User: What surface does this antibody Fv cover on its target, an AlpA family transcriptional regulator from Frankiaceae?

Target: MGIPKLWTSKDVAGRLKVSSERVRQLSHRDDFPEPVGEVGHIRVWAENDVEEWIAKNRPDKADG

Starting design: VH: QVQLVESGGGVVQPGRSLRLSCAASGFTVSDYTMHWVRQAPGKGLEWVALILPFGDKAYYADSVKGRFTISRDNSKNTVYLQVNTLRAEDTALYYCARLLFLFDRFELSNFDYWGQGTLVTVSS VL: QSVLTQPPSVSAAPGQMVTISCSGSSSNIGSYEVSWYQHLPGTAPKLLIYDNNKRPSGIPDRFSGSKSGTSVTLGITGLQTGDEADYYCGTLDDNIGEIVFGGGTKLTVL

Modelled complex:
């Protein structure tokens, strides 16, 4: 499998329509997906892991 | 001084395996995304694989998926490419490259340092 | 066949200028920042331009980059014989899920 779309905290914040600080808080929850990597000080998540989490935990924001 | 030195290439028959090494100096390899890029004779550059610094997640070009494995040994400050089930089309000069660090944004394709390459020739 | 299209060769005299084009699509150049590499035969490739138009430390300002839509251009002014090399554009393609390069452009300084 090739490189998936990778999201930063800013991308997650845009998807959830919350602040980047709120995403930082969410990222410390045990149920929030693990980042697939960190480049410098920027953590990155796979898009599909975040969408799966949204579908389970924020159904009000899920579109599929 | 940042330096990348590849080794482990050679002449091998189809179906055989090699392990390529990329010894890094002047930086800590575990802090960076590291890539392999190859160049077949008379051809251009082709991206092969990357390994991310956190969690060692790796991604591969479709042409090598299932046959090649990128890995890292932090105690030796070295990146590896295990190249299995080699085919004639895998003949190439294999470069190790470091992803440029950008403080303010994420990017995967800016390779600020490259090694000199190690040659793999797959020949009957 | 490269996903990104570059002319196979360009040439100009010392002191002149040249441009090298790189054309892609919305899944690559249209969506992601582009880098340029100089590859002198027998040496490691060298980053010339990143993020479409930025120069790493040590790259002189006679090298420049620009982006318009799904295409980028490398400009080289004040050509020197030492600029004879192959030049590659590179970026992410999110349809393929790979980093892709142009086919390369051989610059000859005559």
């Amino acid at each position: 499998m090739g490189i998936p779309k990778l999201w930063t905290s800013k991308d997650v914040a845009g998807r959830l329509k919350v602040s980047s600080e709120r995403v930082r808080q969410l990222s410390h929850r045990d149920d929030f997906p693990e980042p697939v990597g960190e480049v410098g000080h920027i953590r990155v998540w796979a898009e599909n892991d975040v969408e799966e989490w949204i579908a389970k935990n924020r159904p009000d924001k899920a579109d599929g | 001084q940042v330096q990348l030195v590849e080794s482990g290439g050679g002449v091998v028959q189809p179906g055989r395996s090699l392990r390529l090494s990329c010894a890094a100096s002047g930086f800590t390899v575990s802090d960076y995304t590291m890539h392999w890029v190859r160049q077949a004779p008379g051809k251009g550059l082709e991206w092969v694989a990357l390994i991310l610094p956190f969690g060692d997640k790796a991604y591969y070009a479709d042409s090598v998926k299932g046959r090649f494995t990128i890995s890292r040994d932090n105690s030796k400050n070295t990146v590896y490419l295990q190249v299995n089930t080699l085919r004639a089309e895998d003949t190439a000069l294999y470069y190790c490259a470091r992803l440029l660090f950008l403080f303010d944004r994420f990017e995967l394709s800016n390779f600020d340092y490259w090694g000199q390459g190690t040659l793999v020739t797959v020949s009957s | 066949q490269s996903v990104l299209t570059q002319p196979p060769s360009v040439s100009a005299a010392p002191g002149q200028m040249v441009t090298i084009s790189c054309s892609g699509s919305s899944s690559n150049i249209g969506s992601y920042e582009v880098s340029w590499y100089q590859h002198l035969p027998g040496t490691a490739p060298k980053l010339l331009i990143y993020d479409n138009n930025k120069r790493p430390s040590g790259i002189p300002d006679r090298f420049s980059g620009s982006k318009s839509g799904t295409s980028v251009t490398l400009g080289i002014t004040g050509l020197q014989t030492g600029d004879e090399a192959d030049y590659y554009c590179g970026t992410l393609d999110d349809n393929i899920g790979e980093i892709v390069f142009g086919g390369g452009t051989k610059l000859t300084v005559l």

Model: It covers the N-terminal loop around Ile3 and a largely nonpolar stretch of strand and loop from Val36 to Val44. All structures and outcomes here are computed predictions, not experimental measurements. H: and L: mark the binder's heavy and light chains, and target residues have no prefix. Numbering is sequential along each chain.

User: What is the expected effect of H:F103Y + L:G97S?

Model: The pair is expected to diminish binding. Originally, H:Phe103 in CDR-H3 rests against His41, and L:Gly97 in CDR-L3 forms a backbone hydrogen bond with Ile3. The mutant cannot be placed reliably, and neither substitution can be blamed alone. The starting design stays.

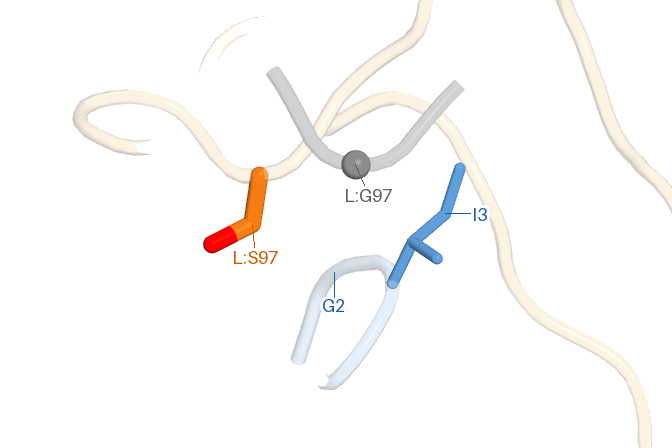
L:G97S beside Gly2 and Ile3, with the old side chain gray, the new one orange and target residues blue. Dashes in these pictures mark polar contacts in a single prediction; the description keeps to bonds found in a majority of the models.

User: What happens to affinity with H:P53L + H:R105W?

Model: Predicted affinity falls. H:Pro53 in CDR-H2 lies against Val39, while H:Arg105 in CDR-H3 grazes Ile42. Losing proline's rigidity or adding tryptophan's bulk could disturb these loops, but the mutant's binding position is too uncertain to tell.

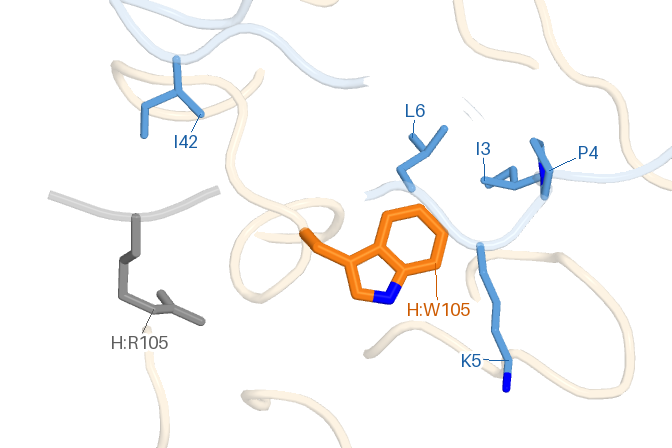
H:R105W overlaid on the earlier design's pose, with Ile3, Pro4, Lys5, Leu6 and Ile42.

User: Is H:P53V + H:L99P likely to gain or lose affinity?

Model: It is likely to lose affinity. It replaces the proline touching Val39 and puts another in CDR-H3, where H:Leu99 has no stable target contact. No dependable pose emerges. Proline restricts the backbone, so either substitution might reshape its loop.

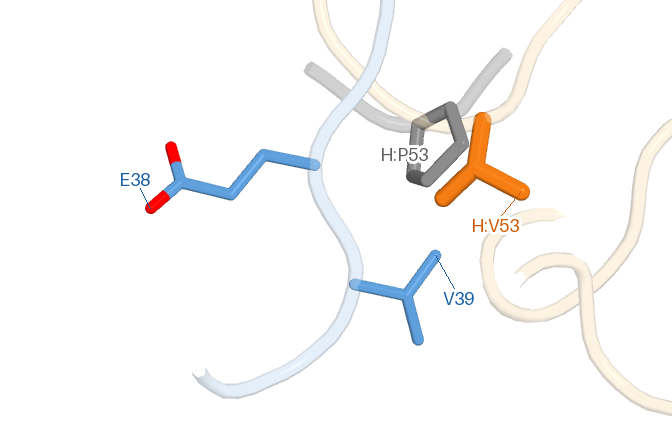
H:P53V with Glu38 and Val39.

User: How is L:G97Y expected to affect binding?

Model: It is expected to diminish binding greatly. The glycine hydrogen-bonds to the Ile3 backbone, whereas the tyrosine mutant has no clear placement. Having no side chain probably lets glycine adopt the shape or close approach this bond needs.

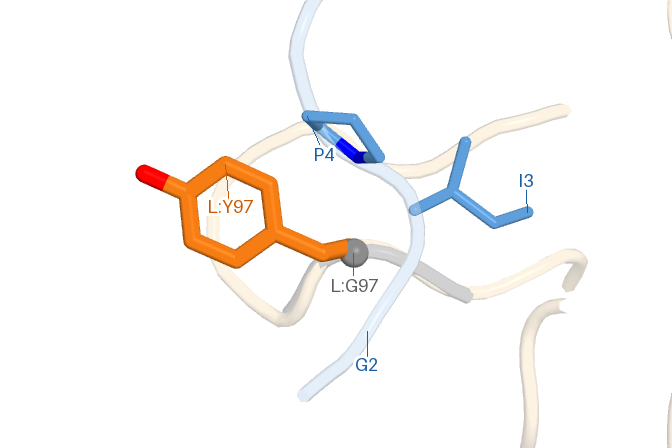
L:G97Y overlaid on the earlier design's pose, with Gly2, Ile3 and Pro4.

User: What happens to affinity when H:D56G + H:F103E is introduced?

Model: Predicted affinity rises, making this the best design so far. In CDR-H2, H:Asp56 has no lasting contact, but glycine brushes Val36 and Gly37, and neighbouring H:Lys57 gains a backbone hydrogen bond with Val36. H:Glu103 gives up the phenylalanine's contact with His41. Glycine may let the loop settle against the target strand, though this mutant cannot separate the two effects. Both substitutions carry forward.

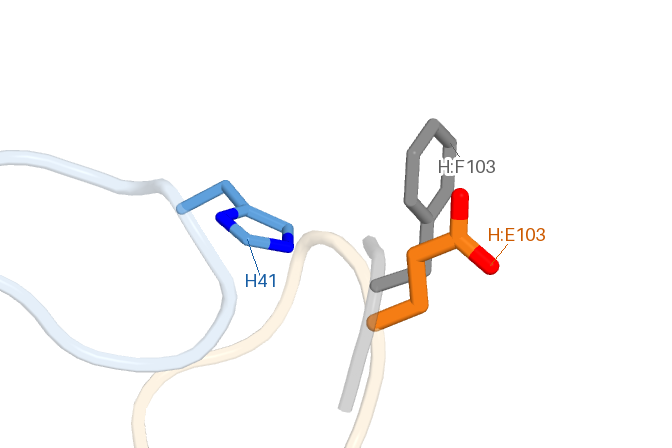
H:F103E with His41.

User: Would L:L92D gain or lose affinity?

Model: It is likely to lose affinity relative to the new best design. L:Leu92 in CDR-L3 lightly touches Ile3, and aspartate loses that contact. A charge is probably unwelcome beside this hydrophobic side chain.

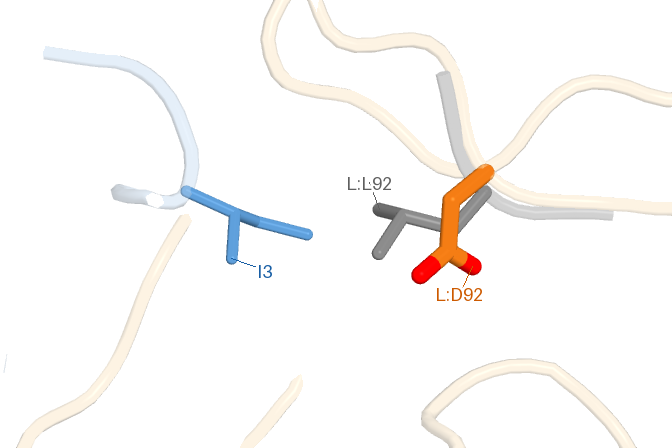
L:L92D with Ile3.

User: What effect should H:L108M have?

Model: It is expected to weaken binding. This CDR-H3 leucine sits against Ile3, while methionine meets Leu6 instead. The branched leucine seems to help enclose Ile3 in a way that the flexible methionine's new contact does not replace.

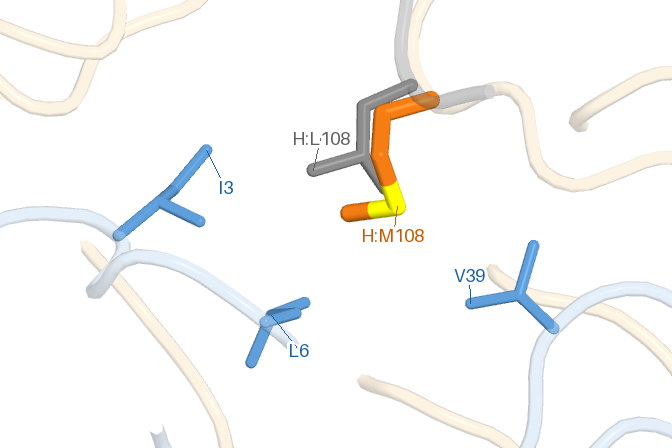
H:L108M with Ile3, Leu6 and Val39.

User: What does L:D94E do to affinity?

Model: Predicted affinity holds about steady, so aspartate stays. L:Asp94 in CDR-L3 only skims Lys5 in the best design so far, and the longer glutamate forms a salt bridge with it. The cost of shedding water and immobilizing flexible side chains may cancel the attraction.

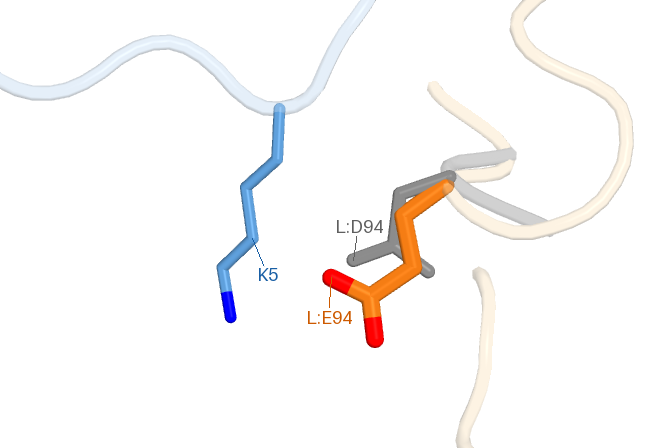
L:D94E with Lys5.

User: Assess whether H:L50P gains or loses affinity.

Model: A large loss is likely. H:Leu50 in CDR-H2 presses against Ile3, and the proline mutant finds no convincing pose. Proline lacks both leucine's reach and a backbone NH, so it may damage the Ile3 site and the structure supporting it.

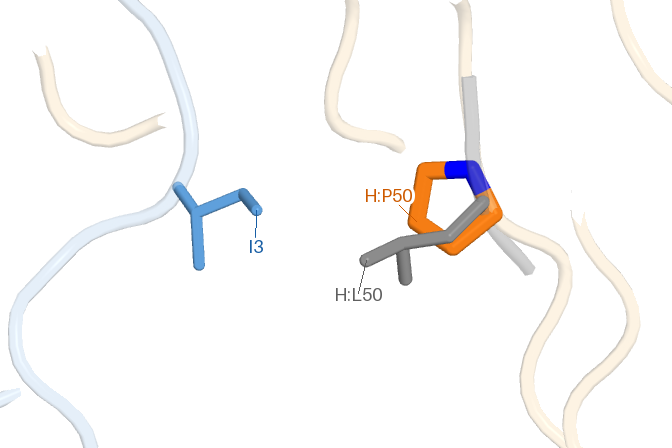
H:L50P overlaid on the earlier design's pose, with Ile3.

User: What is the expected effect of H:G56H?

Model: Binding is expected to diminish. Histidine loses glycine's light contact with Val36 and Gly37. The H:Lys57 backbone bond to Val36 also disappears, as does the packing of H:Pro53 against Glu38, suggesting that the surrounding loop sits differently.

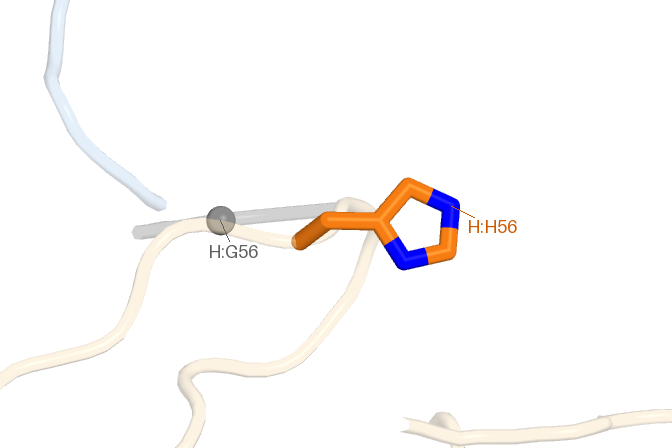
H:G56H with the old binder overlaid on the new pose and no target residue near enough to draw.

User: What happens to affinity with H:G56R?

Model: Modelled affinity falls. Arginine makes no persistent contact, and the same Val36 bond and Glu38 packing vanish. Aspartate, histidine and arginine here all leave that bond unformed despite their different charges, which points to glycine's size or backbone freedom.

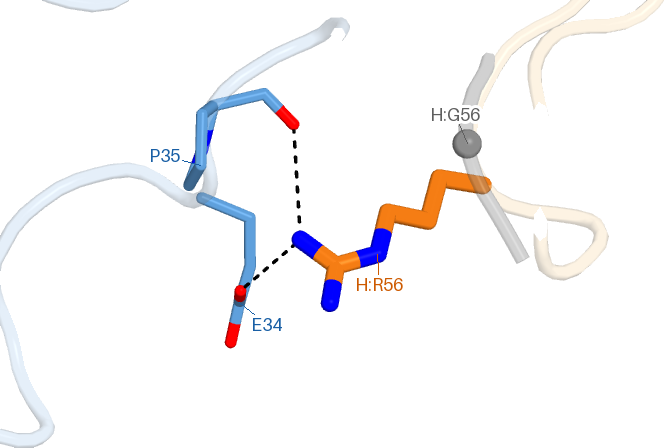
H:G56R with Glu34 and Pro35, the old binder overlaid on the new pose.

User: Is H:K57I likely to gain or lose affinity?

Model: It is likely to lose affinity. Isoleucine still lies against Val36, but the backbone hydrogen bond is gone. Branching close to the main chain may disturb the bond's geometry, even though the side chain takes no direct part in it.

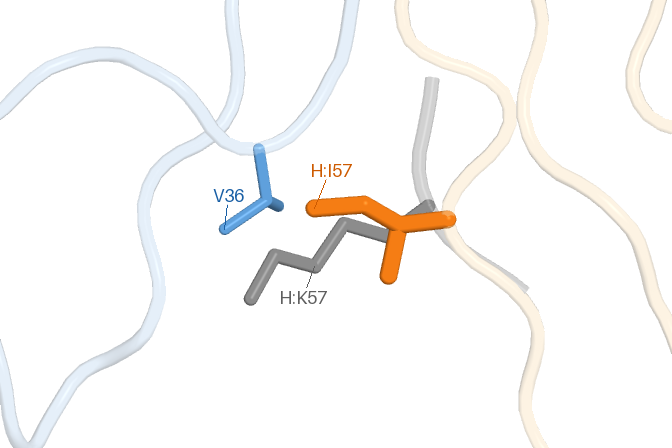
H:K57I with Val36.

User: How should L:Y32G affect binding?

Model: It is expected to reduce binding. L:Tyr32 in CDR-L1 just reaches Lys5, and glycine does not. So faint a contact hardly explains the result, and the ring may also support nearby loops.

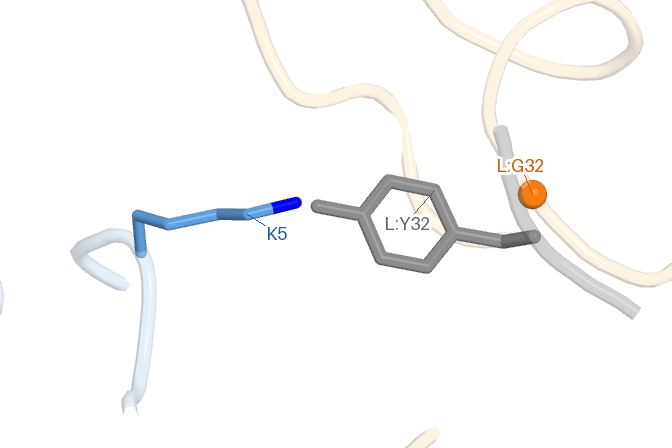
L:Y32G with Lys5.

User: How does affinity respond to L:G97I?

Model: Predicted affinity falls sharply. Glycine's backbone pairing with Ile3 gives way to an uncertain binding arrangement. As with tyrosine, a bulky side chain seems incompatible with the loop's close approach.

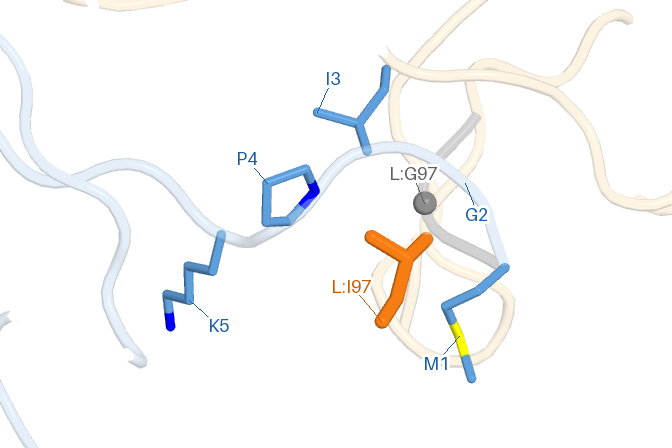
L:G97I with the target segment from Met1 to Lys5.

User: Would H:L52F gain or lose affinity?

Model: It is likely to gain affinity, and becomes the best design so far. Just before this substitution, the CDR-H2 leucine contacts Val36. Phenylalanine extends across Val36, Gly37 and Val39, and H:Leu99 now meets Val39 too. The broad ring plausibly covers the strand where Gly37, having no side chain, leaves room.

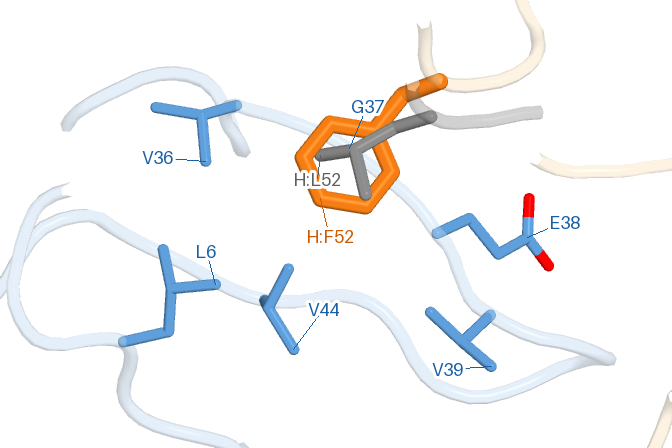
H:L52F with Leu6, Val36, Gly37, Glu38, Val39 and Val44.

User: What is the expected effect of H:T33Y + H:Y59L?

Model: Much weaker binding is expected. H:Thr33 in CDR-H1 grazes Glu38 and Val39, while H:Tyr59 in CDR-H2 covers Ile3 and Pro4. The mutant has no trustworthy pose. Crowding at the first site, losing the ring at the second, or both could be responsible.

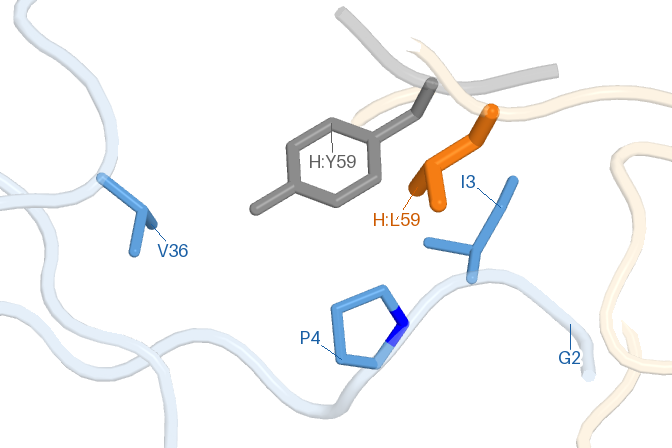
H:Y59L with Gly2, Ile3, Pro4 and Val36.

User: What happens to affinity with H:F52T?

Model: Computed affinity drops steeply. Threonine keeps only a glancing contact with Val36. In CDR-H3, H:Leu99 loses Val39, H:Phe101 loses Gly40 and H:Phe106 loses Thr8. H:Lys57 gains a salt bridge with Asp49, H:Phe106 meets Gly37 and L:Leu92 packs against Ile3, but these do not compensate. A small polar residue apparently cannot fill the ring's space.

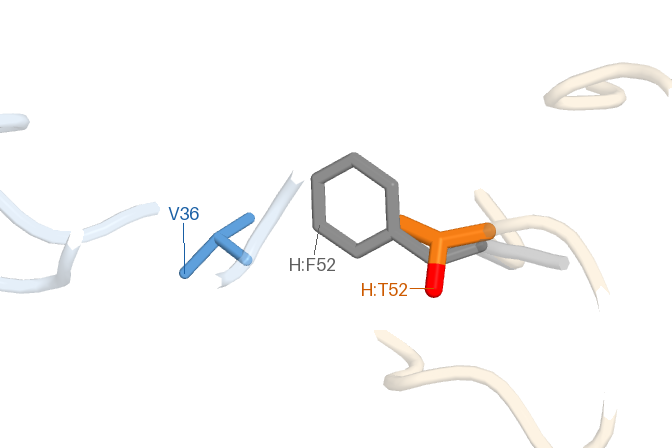
H:F52T with Val36, the old binder overlaid on the new pose.

User: Is H:F101Q likely to gain or lose affinity?

Model: It is likely to gain affinity, and the substitution is kept. In CDR-H3, phenylalanine contacts Gly40, whereas glutamine reaches both Val39 and Gly40. Its slimmer, flexible side chain may fit better where the strand turns into a loop.

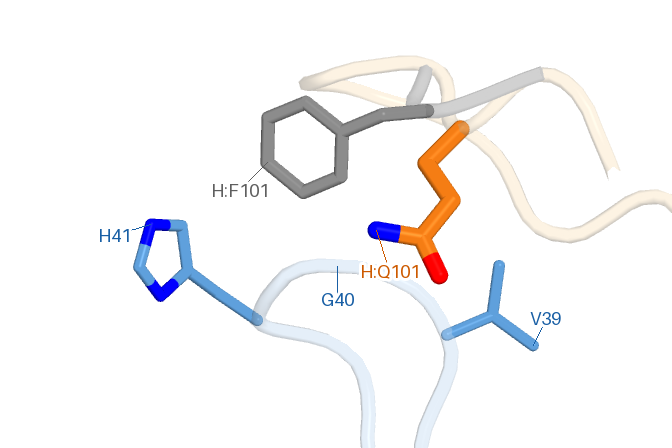
H:F101Q with Val39, Gly40 and His41.

User: Which design is best overall?

Model: The one carrying H:L52F + H:D56G + H:F101Q + H:F103E. It is predicted to bind far better than the starting design, with a confidently modelled interface.

Final design: VH: QVQLVESGGGVVQPGRSLRLSCAASGFTVSDYTMHWVRQAPGKGLEWVALIFPFGGKAYYADSVKGRFTISRDNSKNTVYLQVNTLRAEDTALYYCARLLQLEDRFELSNFDYWGQGTLVTVSS VL: QSVLTQPPSVSAAPGQMVTISCSGSSSNIGSYEVSWYQHLPGTAPKLLIYDNNKRPSGIPDRFSGSKSGTSVTLGITGLQTGDEADYYCGTLDDNIGEIVFGGGTKLTVL

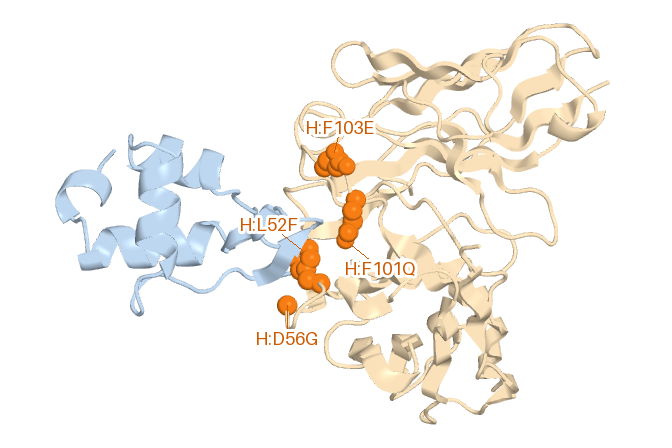
The whole final complex, with the target pale blue, the binder pale orange and side chains that differ from the start as orange spheres.

User: What does this target want from a binder?

Model: The predictions favor hydrophobic packing and backbone hydrogen bonds at both the N-terminal loop and the strand.

At the loop, framework H:Trp47 joins H:Leu50, H:Tyr59 and H:Leu108 in surrounding Ile3 with aromatic and branched nonpolar side chains, while L:Gly97 pairs with its backbone.

Along the strand, they favor an aromatic ring at H:52 over Gly37 and Val39, and glycine at H:56 beside H:Lys57, whose backbone bonds to Val36. Glutamine suits H:101 better than phenylalanine does. H:Pro53 and H:Phe54 rest against Glu38, H:Leu99 meets Val39, and H:Phe106 links the regions through Leu6, Thr8, Val39 and Val44. The contact between H:103 and His41 appears dispensable.

The predictions argue against bulky replacements for either glycine, proline at H:50, a small polar residue at H:52, isoleucine at H:57, methionine at H:108, aspartate at L:92 and removing the L:Tyr32 ring. A salt bridge to Lys5 brings no clear predicted benefit, so close fit appears to matter more here than added charge pairing.